The target is a DUF4265 domain-containing protein from Paenibacillus.

Target sequence: MNPSVELGISFHSSGQEIEMLKVTPIDDQRYRIEENPLFTEMVSFGDIVKLEQQGNIYFYKETVRKSRLRRYSWLLSQDVASSEELADFKNRVADSGGNWETIFGGMLIINVPSHIDFDPDVEINNITVSKDR

Starting binder sequence: QIKLFDLFKEMEELVKKLKKKYKKKSPDDFQAKKLKKLELFMEALPSAKNYAKESGNFDNFDPLPEEMDEQFFKYMRRFRIFLENF

The two are predicted to dock like this:
């Protein structure tokens, strides 16, 4: 069993856009992403990726295997983030076999199976419009 | 206490500087996505400050209770590292 570790991962060859992410080492250069990236769109929670270490920075090289879950993310207003409609949406995500994470109460990230019977973007837009002054 | 207030101020100033950097360039699709990420910070920081205020005496520079905010400080650290290496 390989314990998870926290790595600084750069998604640019220049060493820019470093995200501190919890990962599980699989073998030589392969790692499973164990946290939602906050800013990069190149990898998602559950992806197995190849990283190359240079000093204290790990450079993203490629995604070896994509997670079966589809990722969505939104920046929500406080009215939406605190709403009953969003709480119901989060429960629906969890009930479908997905997961969700809220950062600072306003950034929402979800990962859902591809076979769900709702469109997360449509659902969030409907909630957002209903709270628009 | 003082460190939390200074941390927010530093991050807000850094985000503003980075927005000016990217707004003055003719952004391609990638740079537009970087600008969108900076807008995320500009929207998320007020929510983080409000969360800190509701959890403690942020306005009086009192420290937040340590056991309440381990995840908060983890996110702040991740945000800071990303911005410093943007």
């Amino acid at each position: 069993m390989n314990p998870s570790v926290e790595l600084g991962i750069s998604f640019h060859s220049s060493g820019q856009e470093i995200e501190m992410l919890k990962v599980t080492p699989i073998d030589d250069q392969r790692y499973r992403i164990e946290e939602n990236p906050l800013f990069t769109e190149m990898v998602s929670f559950g992806d197995i990726v190849k990283l190359e270490q240079q000093g204290n920075i790990y450079f993203y090289k490629e995604t070896v295997r994509k997670s079966r879950l589809r990722r969505y993310s939104w920046l929500l207003s406080q009215d939406v983030a605190s709403s009953e409609e969003l709480a119901d949406f989060k429960n629906r995500v969890a009930d479908s076999g997905g997961n969700w994470e809220t950062i600072f109460g306003g950034m929402l990230i979800i990962n859902v199976p591809s076979h769900i019977d709702f469109d997360p973007d449509v659902e969030i837009n409907n909630i957002t419009v209903s709270k628009d002054r | 206490q003082i460190k939390l207030f200074d941390l927010f101020k530093e991050m807000e100033e850094l985000v503003k500087k980075l927005k000016k950097k990217y707004k003055k360039k003719s952004p391609d699709d990638f740079q537009a996505k970087k600008l969108k990420k900076l807008e995320l910070f500009m929207e998320a920081l007020p929510s983080a400050k409000n969360y800190a205020k509701e959890s403690g005496n942020f306005d009086n520079f009192d420290p937040l209770p340590e056991e309440m905010d381990e995840q908060f400080f983890k996110y702040m650290r991740r945000f800071r590292i990303f911005l410093e290496n943007f």

All structures and binding outcomes described here are computed predictions, not measurements.

## Mutant 1: positions 39, 40 and 77

Should the binder receive Glu39→Phe, Leu40→Met and Arg77→Phe, predicted recognition of the target deteriorates sharply. No reliable complex emerges, and the starting design is kept. In helix 2, Glu39 has no steady partner and Leu40 rests against target Leu75. In helix 3, Arg77 forms a salt bridge with target Glu6, which phenylalanine cannot replace.

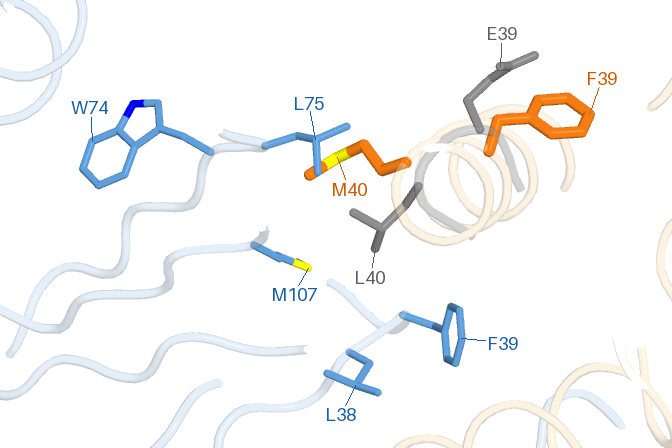
Leu40→Met and Glu39→Phe near target Leu38, Phe39 and Leu75, with old side chains gray, new ones orange and target residues blue. The close-ups each come from a single predicted structure, whose polar contacts are dashed; the text counts only contacts that most of the models share.

## Mutant 2: positions 71 and 76

Under Gln71→Asp and Met76→Lys, the modelled interface becomes far weaker, with no dependable docking. In helix 3, Gln71 grazes target Glu101 and Met76 lies against target Phe104. Aspartate may repel the glutamate, though the two mutations' effects cannot be separated.

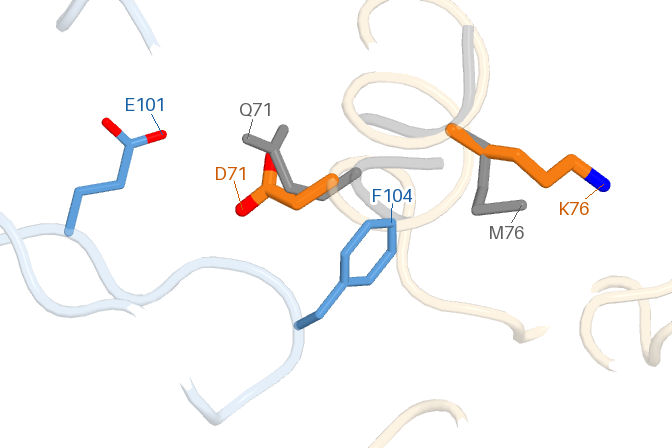
Met76→Lys and Gln71→Asp beside target Glu101 and Phe104.

## Mutant 3: positions 43, 74 and 76

Glu43→Arg, Lys74→Ser and Met76→Gln are predicted to make binding much worse. The binder's placement becomes uncertain. The mutations alter its packing against target Leu75 (from Glu43) and Phe104 (from Met76), and remove the charge with which Lys74 pairs with target Glu35.

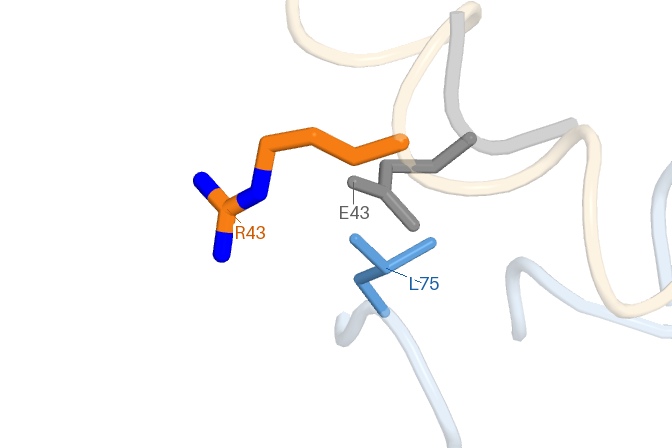
Glu43→Arg beside target Leu75.

## Mutant 4: positions 41, 44 and 81

If Phe41→Ala, Ala44→Ile and Ile81→Val are made, the binder is expected to bind better. All three are carried forward as the best design so far.

Ala44 only brushes target Leu75, whereas Ile44 reaches target Phe104 and Met107, plausibly burying more nonpolar surface. The smaller Ala41 still meets target Phe39, and Val81 retains target Ile18 and Met20. Binder Lys36 also gains a salt bridge to target Glu41. No single mutation can be credited.

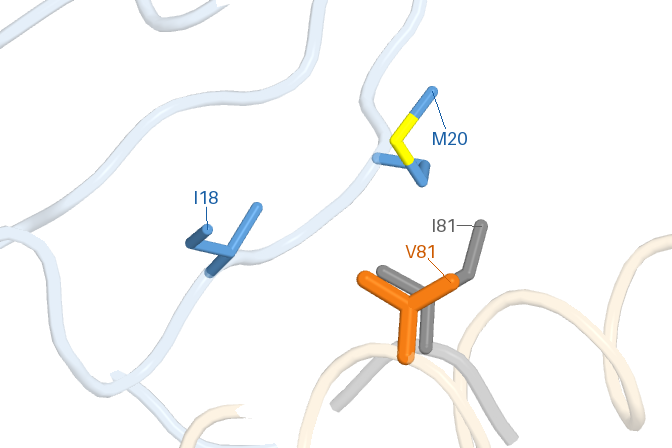
Ile81→Val beside target Ile18 and Met20.

## Mutant 5: positions 30, 41 and 74

Phe30→Tyr, Ala41→Ser and Lys74→Glu make essentially no difference to predicted complex formation, and are not retained. Tyr30 keeps the contact with target His12 and adds a hydrogen bond to target Gln16. This may offset losses: Ser41 scarcely reaches target Phe39, and Glu74 exchanges the bridge to target Glu35 for an unfavorable approach to target Glu6.

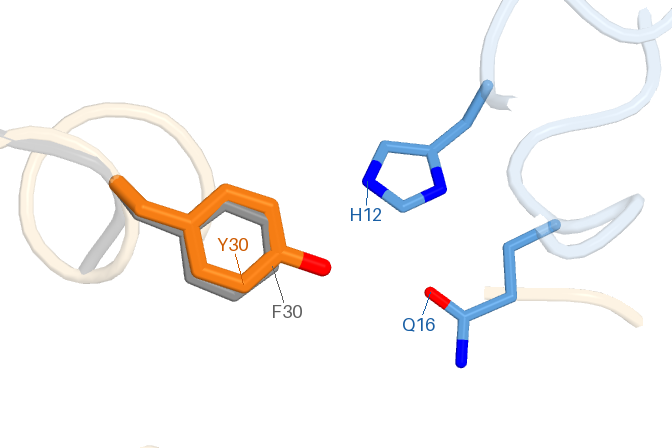
Phe30→Tyr beside target His12 and Gln16.

## Mutant 6: positions 34 and 79

With Lys34→Tyr and Phe79→Val, modelled binding falls below that of the best design so far. Tyr34 lies against target Gln16 and Glu17 and hydrogen-bonds to the latter's backbone, but cannot reproduce the lysine's salt bridge to it. Val79 still touches target Phe39, with less surface to offer. Either change could contribute.

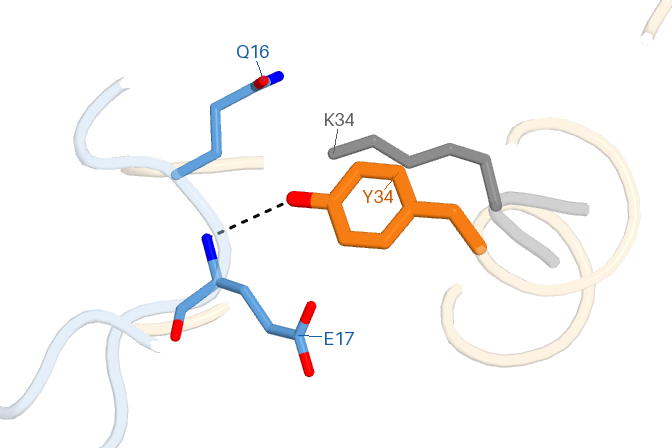
Lys34→Tyr beside target Gln16 and Glu17.

## Mutant 7: positions 40 and 43

Should Leu40→Phe and Glu43→Pro be made, predicted recognition continues essentially unaltered, so neither is kept. Phe40 meets target Phe39 as leucine does, and Pro43 settles against target Leu75, which the glutamate now only skims. This stretch of helix 2 appears tolerant, although proline normally strains a helix.

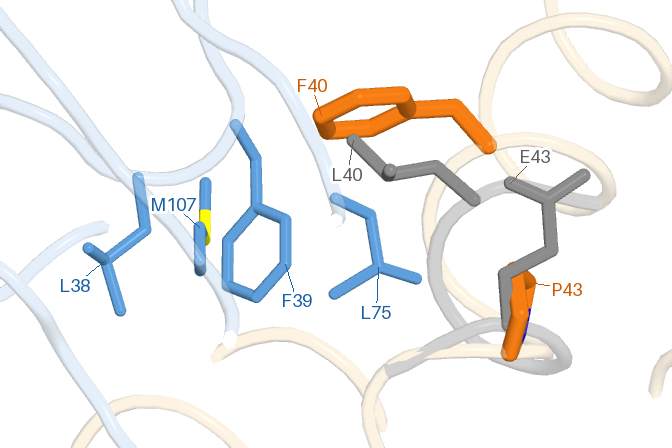
Leu40→Phe and Glu43→Pro near target Leu38, Phe39, Leu75 and Met107.

## Mutant 8: positions 78 and 82

Under Arg78→Phe and Phe82→His, the predicted interface becomes much weaker. No credible binding mode remains. Arg78 pairs with target Glu35 and donates a hydrogen bond to the backbone of target Met20; a phenyl ring can do neither. Histidine also offers a smaller, more polar ring where Phe82 packs against target Glu17, Glu19 and Phe39.

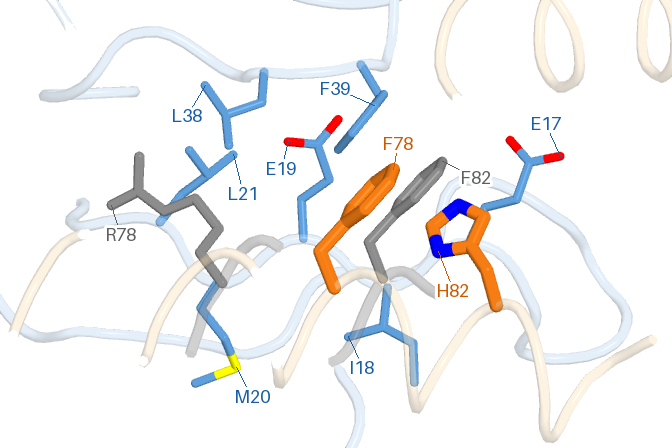
Arg78→Phe and Phe82→His, overlaid on the earlier design's pose, near target Glu17, Glu19, Met20 and Phe39.

## Mutant 9: positions 34, 74 and 76

Lys34→Pro, Lys74→Asp and Met76→His make the binder far worse in the prediction. Its position on the target is unresolved. Both lysines lose the charge that pairs them with target Glu17 and Glu35, proline may distort helix 2, and histidine replaces the methionine beside target Phe104. Mutant 5 tolerates an acid at 74, so the other mutations are likelier causes.

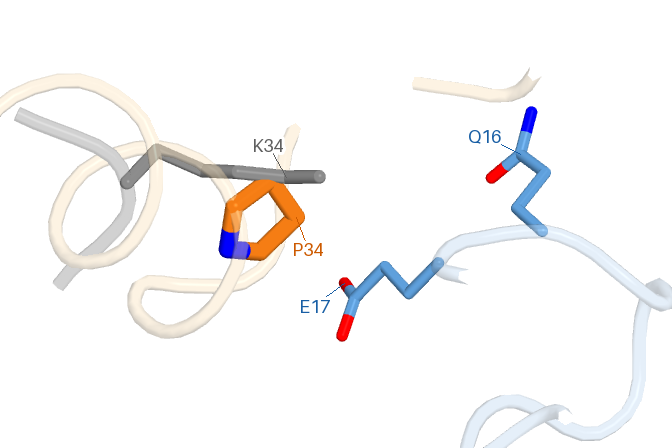
Lys34→Pro beside target Gln16 and Glu17.

## Mutant 10: positions 47, 76 and 78

If Ser47→Val, Met76→Arg and Arg78→Asn are made, the binder is expected to bind about equally well, and the best design so far stands. Val47 packs against target Phe104 and Gly106, perhaps compensating as Arg76 largely withdraws from Phe104. Asn78 loses the bridge to target Glu35 but keeps the hydrogen bond to the target's Met20 backbone. Neither Met76 nor the charge at 78 therefore seems indispensable.

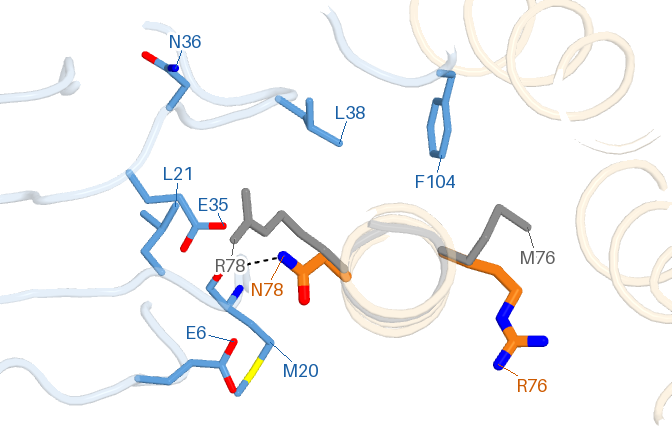
Arg78→Asn and Met76→Arg near target Met20, Glu35 and Phe104.

## Mutant 11: positions 72 and 85

Phe72→Tyr and Asn85→Asp bring a predicted loss in complex formation. Tyr72 preserves the packing against target Phe104. Asp85 still touches target Ile18, but the main-chain hydrogen bond to target Glu17 disappears. Because that bond does not use the side chain, the effect is presumably indirect, perhaps through repulsion from this acidic region.

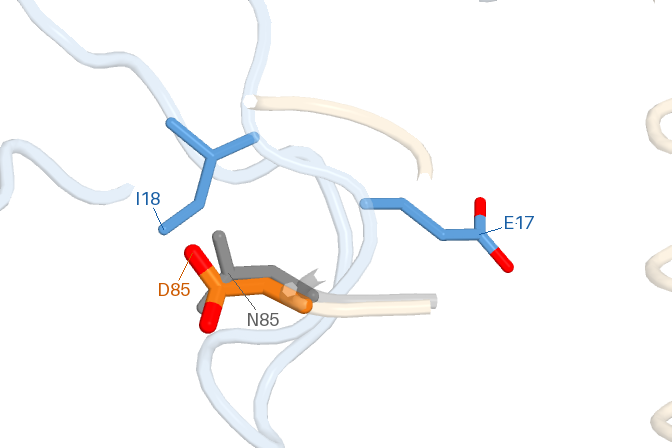
Asn85→Asp beside target Glu17 and Ile18.

## Mutant 12: positions 41, 51 and 82

After Ala41→Ser, Tyr51→Arg and Phe82→Met, computed binding drops steeply. The model finds no convincing arrangement. Ser41, beside target Phe39, is tolerated in mutant 5, which directs suspicion to the two lost rings: Tyr51 against target Phe104 and Gly105, and Phe82 against target Glu17, Glu19 and Phe39. Flexible side chains may fit these surfaces poorly.

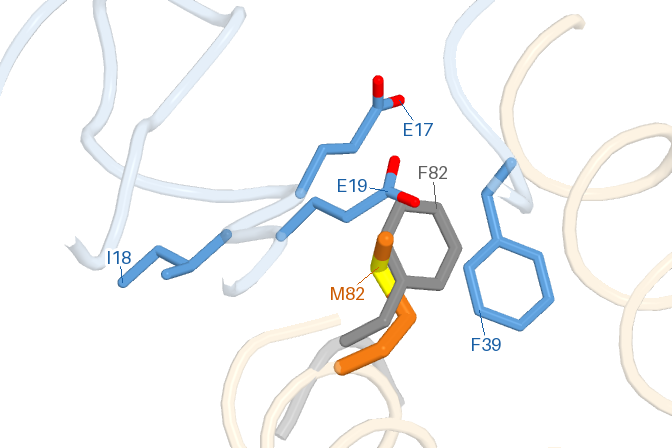
Phe82→Met near target Glu17, Ile18, Glu19 and Phe39.

## Mutant 13: positions 34 and 82

Should Lys34→Tyr and Phe82→Tyr be made, predicted recognition deteriorates greatly. Tyr34 again forfeits the salt bridge to target Glu17, while Tyr82 keeps the phenylalanine's partners. The contacts do not explain so large a decline. Mutant 6 shares Tyr34 and suffers less, hinting that the hydroxyl at 82 is poorly accommodated.

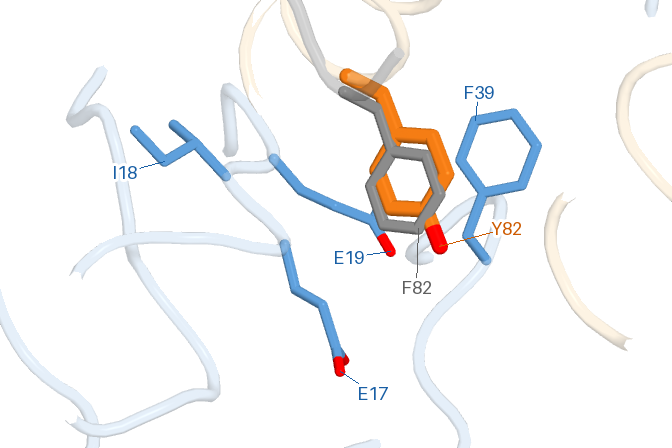
Phe82→Tyr near target Glu17, Ile18, Glu19 and Phe39.

## Mutant 14: positions 34, 75 and 78

Under Lys34→His, Tyr75→Met and Arg78→Trp, the computed interface weakens severely. No trustworthy complex forms. The original residues all make polar links to the target: Lys34 to Gln16 and Glu17, Tyr75 to Glu101, and Arg78 to Glu35 and the Met20 backbone. The replacements probably cannot maintain this network, and tryptophan may also crowd the site.

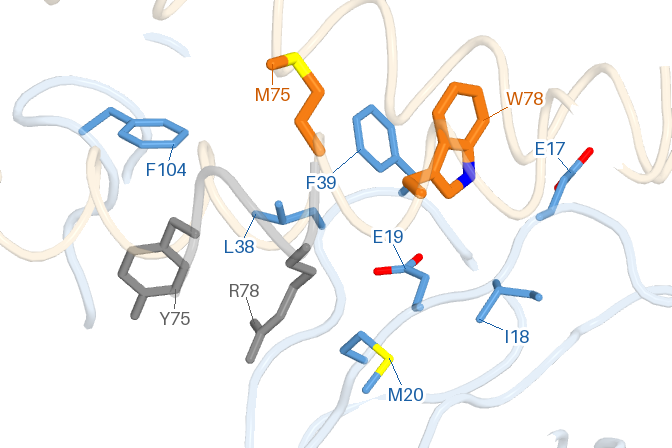
Arg78→Trp and Tyr75→Met, overlaid on the earlier design's pose, near target Met20, Leu38, Phe39 and Phe104.

## Mutant 15: positions 75 and 79

Tyr75→Phe and Phe79→Trp are predicted to worsen binding. Phe75 stays against target Ile103 and Phe104 but lacks the hydroxyl that bonds to target Glu101. Trp79 still meets target Phe39, yet binder Ile44 and Met76 both lose contact with target Phe104, suggesting that the larger ring disturbs neighboring packing.

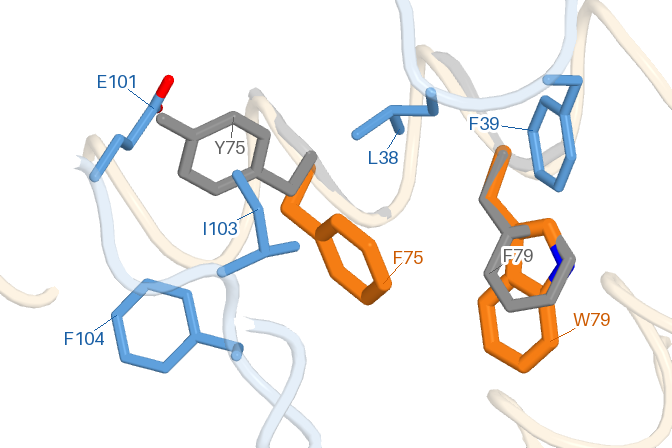
Tyr75→Phe and Phe79→Trp near target Phe39, Glu101, Ile103 and Phe104.

## Mutant 16: positions 34, 43 and 72

If Lys34→Leu, Glu43→Gln and Phe72→Leu are made, the binder is expected to bind far worse. Leu34 touches target Glu17 but supplies neither the salt bridge nor the hydrogen bond to target Gln16. Gln43 rests against target Leu75, and Leu72 still meets target Phe104, without an aromatic ring. Losing Lys34 is a recurring, though never isolated, suspect.

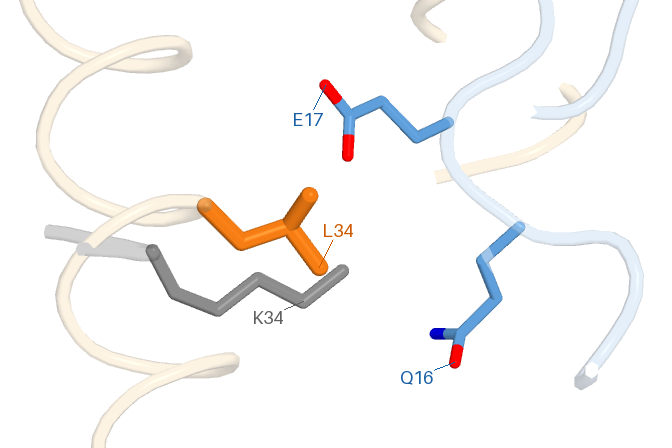
Lys34→Leu beside target Gln16 and Glu17.

## Mutant 17: positions 47 and 48

Ser47→Ala and Ala48→Gly yield a predicted gain in complex formation, and both are retained. Neither adds a contact itself: Ala47 only brushes target Leu75, and Gly48 loosens the alanine's contact with target Phe104. However, Phe8 of binder helix 1 now reaches Phe104, and binder Tyr51 leaves it to engage target Gln78 and Ala81. The smaller residues plausibly make room for this rearrangement.

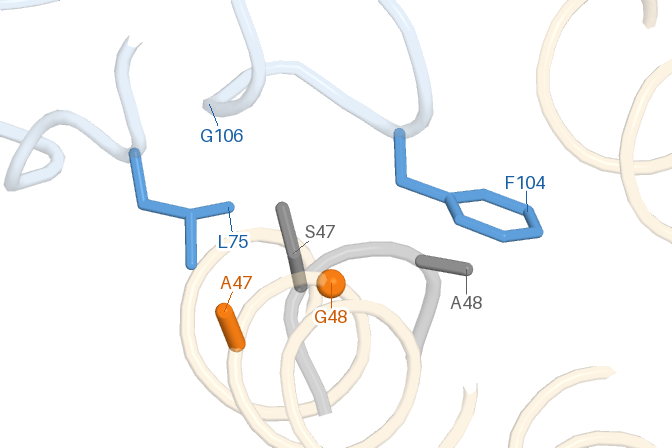
Ser47→Ala and Ala48→Gly near target Leu75, Phe104 and Gly106.

## What the target asks of a binder

Mutant 17 is the best design overall, with a confidently modelled interface and far better predicted binding than the start. It carries Phe41→Ala, Ala44→Ile, Ser47→Ala, Ala48→Gly and Ile81→Val.

Final binder sequence: QIKLFDLFKEMEELVKKLKKKYKKKSPDDFQAKKLKKLELAMEILPAGKNYAKESGNFDNFDPLPEEMDEQFFKYMRRFRVFLENF

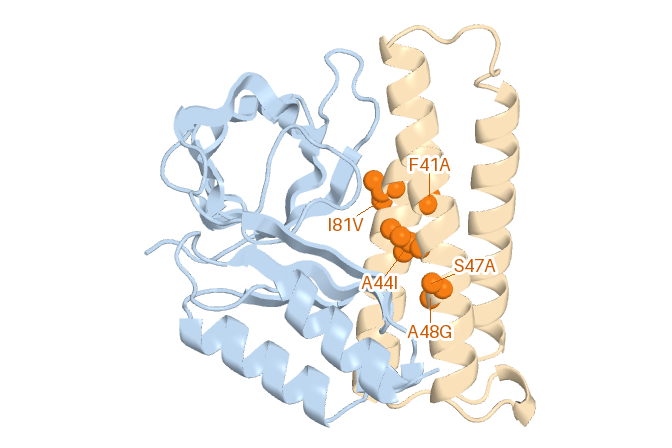
The final complex, with the target pale blue, the binder pale orange and side chains differing from the start as orange spheres.

The predictions favor surrounding target Phe104 with nonpolar side chains, here binder Phe8, Ile44, Phe72, Tyr75, Met76 and Phe79, with small residues at 47 and 48 and an aromatic Tyr51 nearby. Against target Phe39 they favor phenylalanine at 79 and especially 82, while alanine suffices at 41. Valine at 81 adequately covers target Ile18 and Met20.

The target's acidic residues appear to want positive charges and hydrogen-bond donors: binder Lys34 and Lys37 for Glu17, Arg77 for Glu6, and the Tyr75 hydroxyl for Glu101. Binder position 78 seems to need a donor to the target's Met20 backbone, whether arginine or asparagine.

Since mutations are tested only in combination, individual preferences remain inferences. With that caution, the predictions argue against replacing Lys34 or Phe82, placing an aromatic ring at 78, resizing Phe79, removing the Tyr75 hydroxyl, or introducing aspartate at 71 or 85 beside the target's glutamates.